Designing a minibinder against a probable Fe(2+)-trafficking protein

The target is a probable Fe(2+)-trafficking protein, or possibly one domain of it: MARRIICAKLGIEADGLDAPPFPGPQGQRIFEHVSKEAWQDWLKLQTMLINEHRLTPFEASARKFLEQEREKFLFGGGTSTPQGYVPPRS

The starting design is a 92-residue minibinder: MSKKVERFLKRFAKRILKLEKNGKIPKSALALIKIAIKFLLEIRNEGLSEEEKGEIVQGILAYLQGKYPDIFGPSSHDEFAKMYREAEKENQ

A model of the two together, with the target as the first chain:
Amino acid sequence: MARRIICAKLGIEADGLDAPPFPGPQGQRIFEHVSKEAWQDWLKLQTMLINEHRLTPFEASARKFLEQEREKFLFGGGTSTPQGYVPPRS
Amino acid sequence: MSKKVERFLKRFAKRILKLEKNGKIPKSALALIKIAIKFLLEIRNEGLSEEEKGEIVQGILAYLQGKYPDIFGPSSHDEFAKMYREAEKENQ
């Protein structure tokens, strides 16, 4: 039986990961707040980004890009922003 | 110390050799896996934090899953992620 968490990406209760995907504060944060389903969705998106941008994880710039996209997908893109005027870059 | 990455790589390579003996790994996948192993060996002493090393390992496992899902599908990915997590305690 999987642990139940409130998934930051999905916004609902869901099955959590069995363990942090990697050590450290960010791995722990994902463990605590990201469901197994959302993590698998991120892995699929990561593959698409790698192929679309021809990235290799052996380059630090590619890892940083993927880290930024991971943050957006799991914590910035999956939570609805309250309605409000966001200043555009204009 | 880089002992966790080195212990992981020993276990990972052993698992890969087992799959190769069963005819489950195409030559292109084996070549990519060897490159990944060499890269991880090179970074083990780079002064990276354990978090950074773990993120790199996780990223490589996910990359392999995307390139070769028949070998590195979600359950295999979870198995290898567990293998890295447990490499901190080599039957100590």
């Amino acid at each position: 039986m999987a642990r139940r968490i409130i998934c930051a990406k999905l916004g609902i209760e869901a099955d959590g990961l069995d363990a942090p995907p990697f050590p450290g504060p960010q791995g722990q944060r994902i463990f605590e707040h990201v469901s197994k389903e959302a993590w698998q969705d991120w892995l699929k998106l990561q593959t698409m980004l790698i192929n679309e941008h021809r990235l290799t994880p052996f380059e630090a710039s590619a890892r940083k890009f993927l880290e930024q996209e991971r943050e957006k997908f799991l914590f910035g893109g999956g939570t609805s922003t309250p309605q409000g005027y966001v200043p555009p870059r204009s | 110390m880089s002992k966790k990455v080195e212990r992981f790589l020993k276990r990972f390579a052993k698992r890969i050799l087992k799959l190769e003996k069963n005819g489950k790994i195409p030559k292109s996948a084996l070549a990519l896996i060897k490159i990944a192993i060499k890269f991880l060996l090179e970074i083990r002493n780079e002064g990276l934090s354990e978090e950074e090393k773990g993120e790199i390992v996780q990223g490589i496992l996910a990359y392999l899953q995307g390139k070769y899902p028949d070998i590195f599908g979600p359950s295999s990915h979870d198995e290898f992620a567990k293998m890295y997590r447990e490499a901190e305690k080599e039957n100590q």

The target site includes a proline-rich loop from Leu17 to Gly24, a helical face running from Lys36 to Ile50, and a loop carrying Pro57 and Phe58, with Arg63 and Arg70 nearby. The binder initially meets it through helices 2, 3 and 4. All structures and effects here come from computer predictions of the interface, not measurements.

The first variant is G66A+P74V+D78M. In the starting binder, Gly66 on helix 3 grazes target Thr47, while Pro74 and Asp78 on helix 4 hardly reach target Gln40. Predicted affinity is much higher, and this becomes the current lead. Binder Ala66 meets target Thr47 and Ile50, and its backbone hydrogen-bonds to target Asn51. The new Val74 covers the target's Gln40, Leu43 and Lys44, and Met78 its Lys36, Trp39, Gln40 and Leu43. Added nonpolar coverage probably outweighs a lost salt bridge to target Arg70, though no single replacement can be credited.

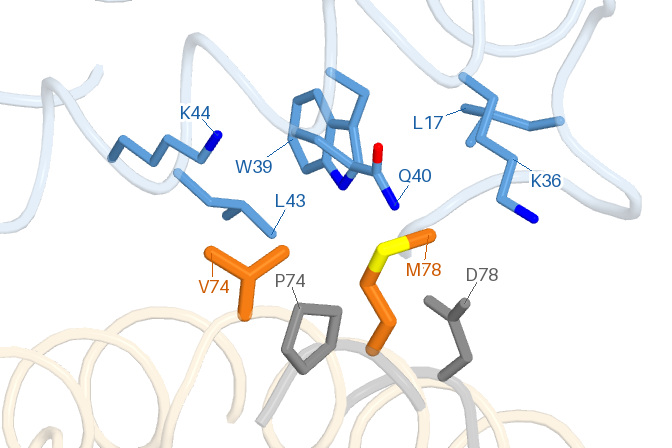
D78M and P74V beside target Trp39, Gln40 and Leu43, with old side chains gray, new ones orange and target residues blue. These views use one predicted model apiece and draw its polar contacts as dashes; a bond that most other predictions lack is treated as absent in the text.

Next comes I56F+V74A+A81E. Binder Ile56 and Ala81 only brush target Arg63 and Pro21, respectively, while Val74 sits against the target helix. The variant is predicted to bind more weakly. Binder Phe56 leans on target Arg63 and Glu81 hydrogen-bonds to target Trp39, but Ala74 keeps only a faint contact with target Leu43. Losing valine's bulk may cost more than those additions return.

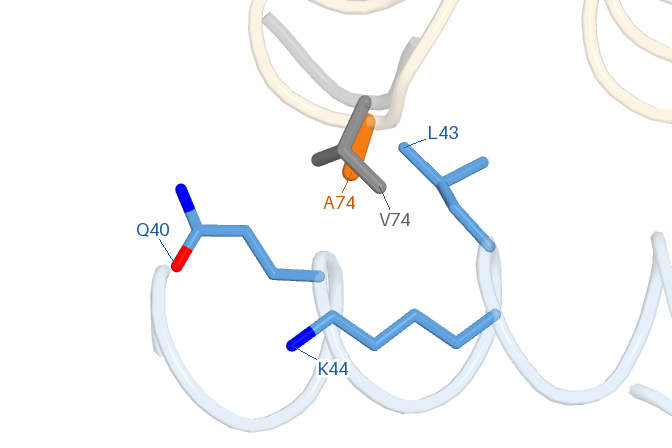
V74A near target Gln40, Leu43 and Lys44.

H77Q+M78D changes binder His77, which rests on target Leu43, and its neighbor Met78, which lies over target Trp39. Predicted affinity is far lower. Binder Gln77 scarcely touches the target, and Asp78 gives up methionine's contacts while sitting near target Asp18. Lost packing and repulsion between negative charges are both plausible causes.

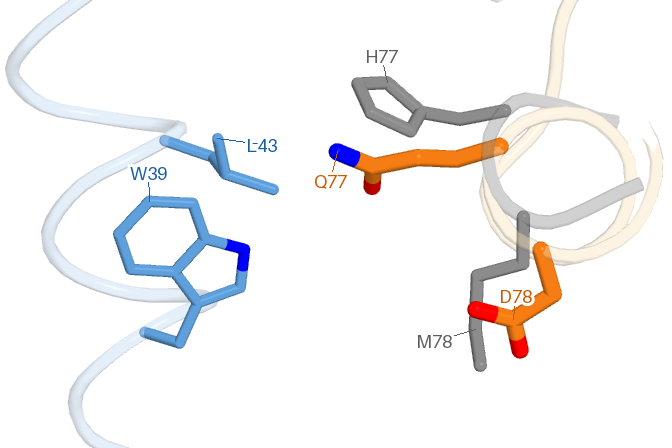
M78D and H77Q near target Trp39 and Leu43, with the old binder laid onto the new pose.

In I60F+A62L+V74L, three binder residues grow: Ile60, Ala62 and Val74, which contact target Phe58, Gln46 and the Leu43 patch, respectively. This variant is predicted to bind much more weakly. It cannot be placed reliably on the target, so crowding is only a guess at the reason.

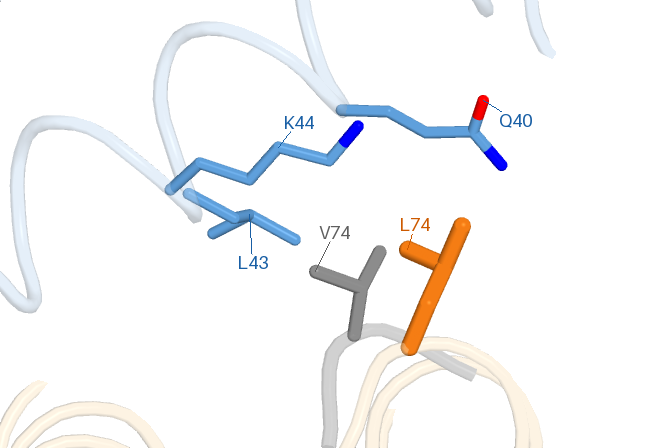
V74L laid onto the earlier design's pose, beside target Gln40, Leu43 and Lys44.

E55I+Y84Q replaces binder Glu55, in light contact with target Arg63, and Tyr84, which lies against target Pro23. The result is much lower predicted affinity. Although binder Ile55 reaches target Phe22, Gln84 nearly loses target Pro23, and helix 4 sheds contacts elsewhere. Aromatic rings stack well on proline, so removing this one may be part of the cost.

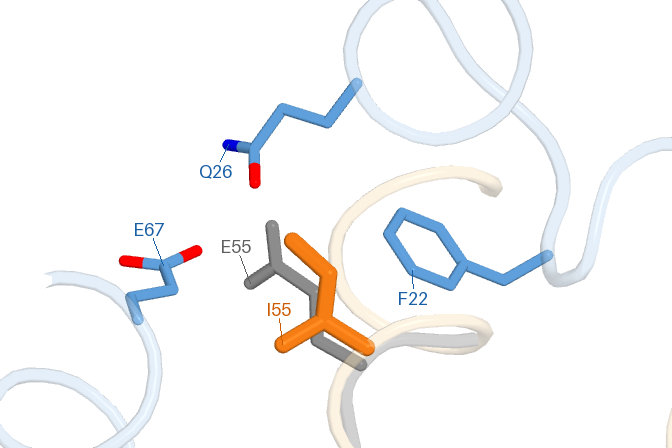
E55I with target Phe22, Gln26 and Glu67.

E50A+R85M alters two binder residues facing the proline-rich loop. Glu50 skims target Pro23, while Arg85 contacts target Ala19 and hydrogen-bonds to the backbone of target Pro20. Predicted affinity is higher, making this the current lead. Binder Met85 spreads over target Ala19, Pro20, Phe22 and Pro23, while Ala50 stays peripheral. The pose shifts, bringing binder Leu9 onto target Phe58 and binder Val57 onto target Phe22 and Pro23 as some other contacts go. This largely nonpolar stretch may prefer the uncharged pair.

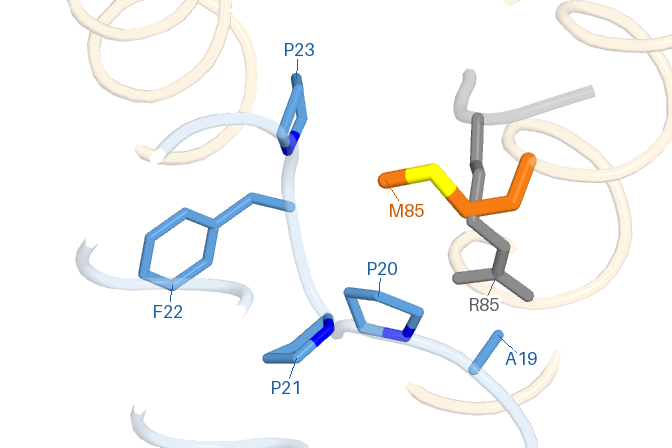
R85M along the target loop from Ala19 to Pro23.

On binder helix 1, S2D+K10W replaces Ser2, which has no stable target contact, and Lys10, which grazes target Phe58. Predicted affinity is essentially unchanged, and the lead stays. Binder Asp2 forms a salt bridge with target Arg63, and Trp10 settles against target Phe58. The contacts look favorable and do not explain the lack of gain.

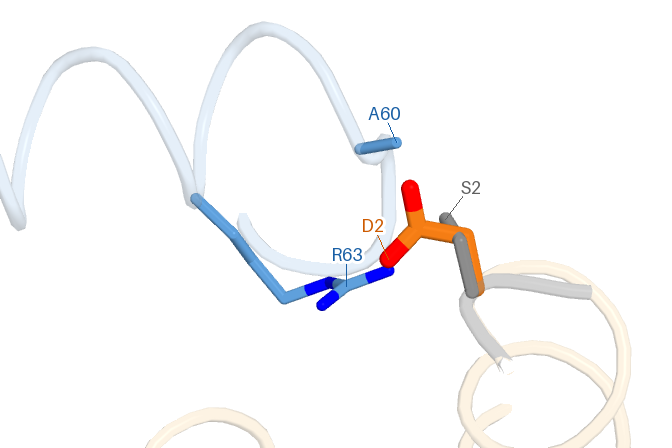
S2D beside target Ala60 and Arg63.

K53N+G59I changes binder Lys53, which rests on target Pro23, and Gly59, which just reaches target Pro57 and Phe58. Binding is predicted to be far weaker. Binder Asn53 loses contact, while Ile59 presses on target Pro57 and Arg63. The pose moves, taking binder Val57 off the proline-rich loop and breaking the hydrogen bond from binder Gln58 to target Arg70. A branched side chain in place of glycine may push helix 3 out of position.

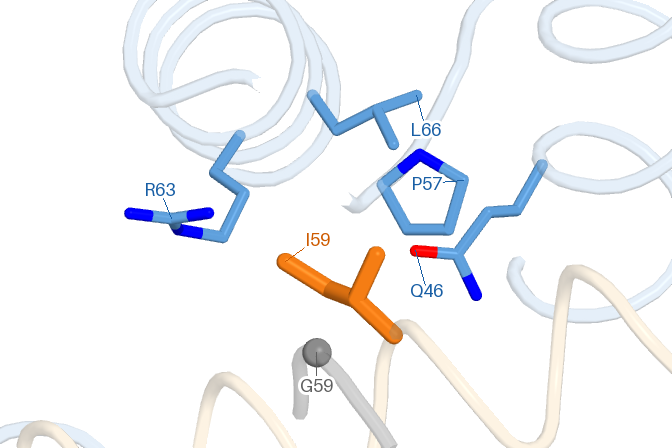
G59I among target Gln46, Pro57, Arg63 and Leu66.

G54Y+V74Y+M78V involves binder Gly54, lightly touching target Phe22 and Pro23, along with Val74 and Met78, which both contact target Gln40. Predicted affinity is much lower, and no dependable pose emerges. The tyrosines may be too large and valine too short, but there are no contacts to confirm either idea.

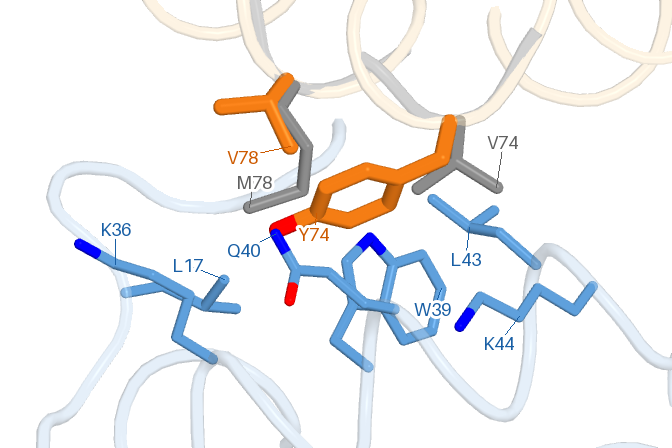
V74Y and M78V laid onto the earlier design's pose, near target Trp39, Gln40 and Leu43.

With E55W+M85H, the binder exchanges Glu55, at the edge of target Arg63, and Met85, which spans the proline-rich loop. The variant is predicted to bind about as tightly as the lead and is not kept. Binder Trp55 lies against target Arg63, while His85 retains only target Ala19. A gain may offset a loss, or both positions may be fairly tolerant.

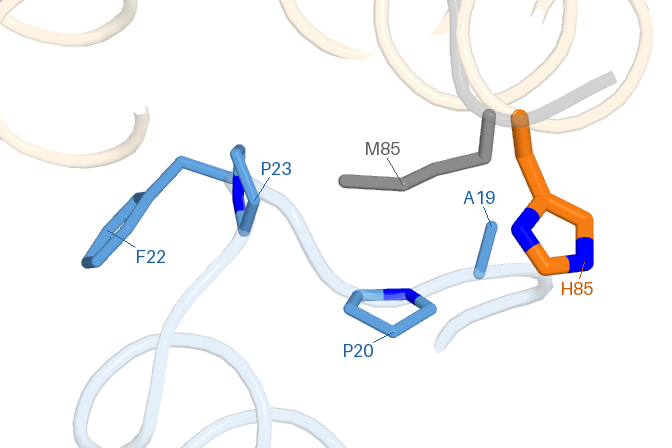
M85H with target Ala19, Pro20, Phe22 and Pro23.

A50E+M85L revisits binder Ala50, which skims target Pro23 and Gly24, and Met85 on the same target loop. Predicted affinity falls sharply. Binder Glu50 makes no lasting contact, and Leu85 holds only target Pro20 and Pro23. The pose shifts, and binder Leu9 and Val57 lose the contacts they gained earlier. That arrangement seems to depend on position 50, position 85 or both.

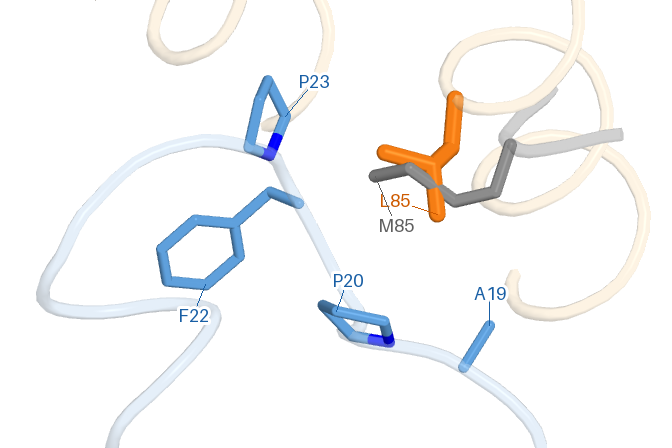
M85L beside target Ala19, Pro20, Phe22 and Pro23.

A62R+Y84F replaces binder Ala62, which sits on target Pro57, and Tyr84, on target Pro23. This variant is predicted to bind more tightly and becomes the current lead. Binder Arg62 hydrogen-bonds to target Gln46 and extends across target Ile50, Pro57 and Leu66, while Phe84 keeps the proline contact. Binder Ser2 and Glu55 also engage target Arg63, though binder Met85 loses some packing. Arginine's long stem and polar tip probably suit this mixed surface, despite the positive charge of target Arg70 nearby.

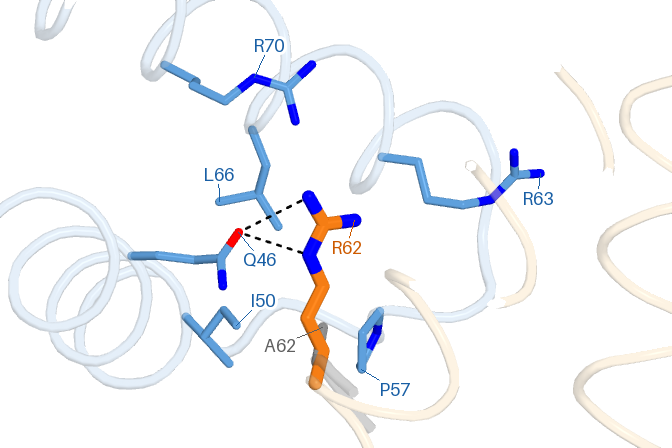
A62R among target Gln46, Ile50, Pro57, Leu66 and Arg70.

F39I+Y63Q changes binder Phe39, now without a steady target contact, and Tyr63, which lies against target Phe58. Predicted affinity is far lower, with no trustworthy placement of the binder. Losing the aromatic pairing could matter, as could a disturbance of the binder's own fold at position 39.

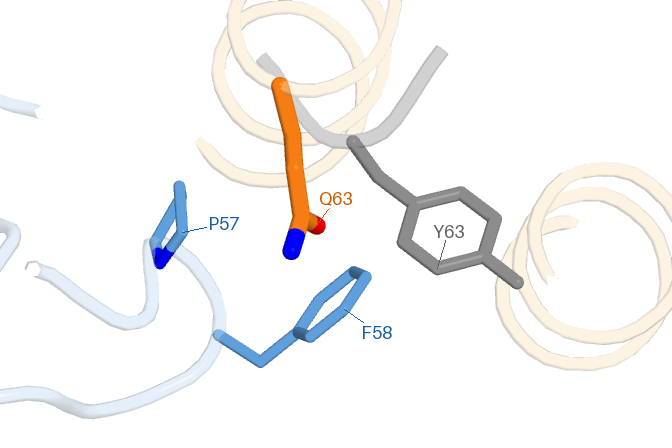
Y63Q near target Pro57 and Phe58.

P26S+Y63Q pairs the same replacement opposite target Phe58 with one at binder Pro26, a loop residue with no regular target contact. It is predicted to bind much more weakly, and its pose is again uncertain. The shared loss of binder Tyr63 is the simplest explanation, although the proline may help shape the binder.

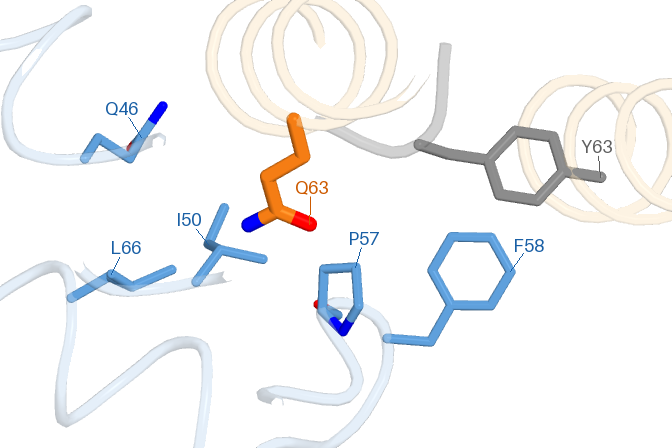
Y63Q laid onto the earlier design's pose, near target Ile50, Pro57 and Phe58.

K18E+R62A changes binder Lys18, which is off the interface, and Arg62, which reaches from target Gln46 to Leu66. Predicted affinity is lower. Binder Glu18 remains out of contact, and Ala62 keeps only target Pro57. Since binder Phe84 is still present, this suggests that arginine contributes to the earlier gain, though the charge reversal at 18 could also count.

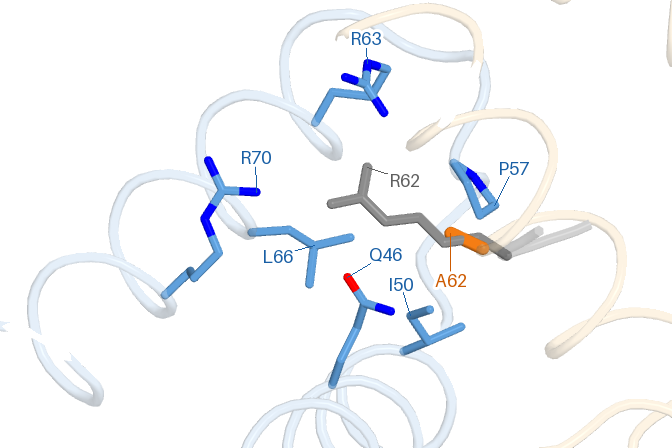
R62A with target Gln46, Ile50, Pro57 and Leu66.

L30K+Y63Q replaces binder Leu30, which has no consistent target partner, and Tyr63, the partner of target Phe58. Weaker binding is predicted. Binder Lys30 stays off the interface, Gln63 only grazes target Phe58, and binder Lys10 takes over from Ala13 against that ring. Every variant carrying Y63Q fares worse, which points to the value of the tyrosine.

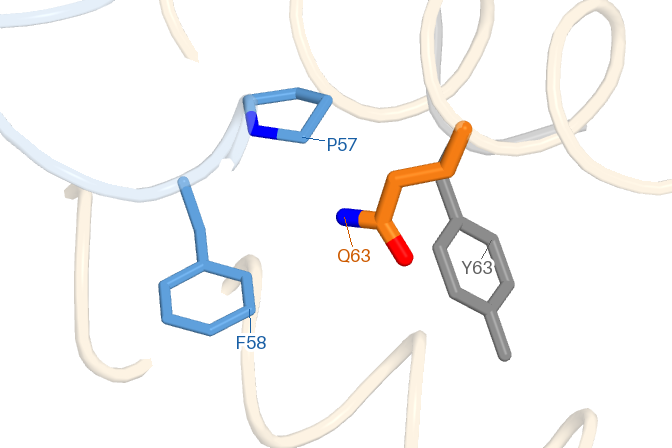
Y63Q beside target Pro57 and Phe58.

A50D+M78E puts acids at binder Ala50, lightly touching target Pro23 and Gly24, and Met78, nestled among target Leu17, Lys36, Trp39 and Gln40. Predicted affinity is lower than the lead's. Binder Asp50 touches as lightly as alanine does. Glu78 hydrogen-bonds to target Gln40 but leaves target Leu17 and Trp39, so the polar bond probably fails to repay the lost nonpolar contact.

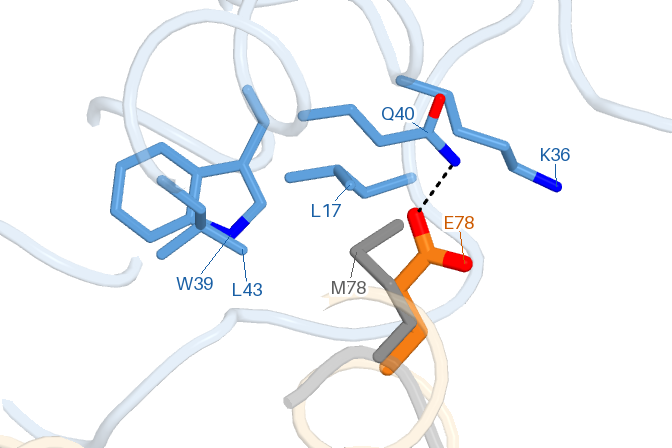
M78E among target Leu17, Lys36, Trp39 and Gln40.

The best design overall combines G66A+P74V+D78M, E50A+R85M and A62R+Y84F, and is predicted to bind much more tightly than the start: MSKKVERFLKRFAKRILKLEKNGKIPKSALALIKIAIKFLLEIRNEGLSAEEKGEIVQGILRYLQAKYPDIFGVSSHMEFAKMFMEAEKENQ

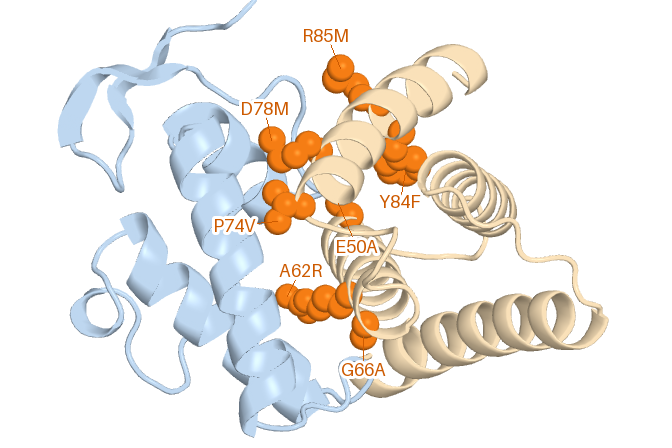
The whole final complex, with the target pale blue, the binder pale orange and side chains that differ from the start as orange spheres.

For this target, the predictions favor broad nonpolar coverage from binder helices 3 and 4, though each preference is inferred from combined replacements. Against the target helix around Trp39 and Leu43, they favor a compact valine at binder position 74, histidine at 77 and a long, flexible methionine at 78. Between target Gln46 and Pro57, arginine at binder position 62 supplies both packing and a hydrogen bond. Target Phe58 appears to want an aromatic partner at binder position 63, supported by binder Leu9 and Ala13. Along the proline-rich loop, the favored binder has Val57, a ring at 84, and Ala50 together with Met85.

The predictions argue against acids at binder position 78, glutamine in place of the rings at 63 or 84, smaller or larger side chains at 74, and bulk in place of Gly54 or Gly59. Extra contacts elsewhere bring no predicted gain when these central ones are given up.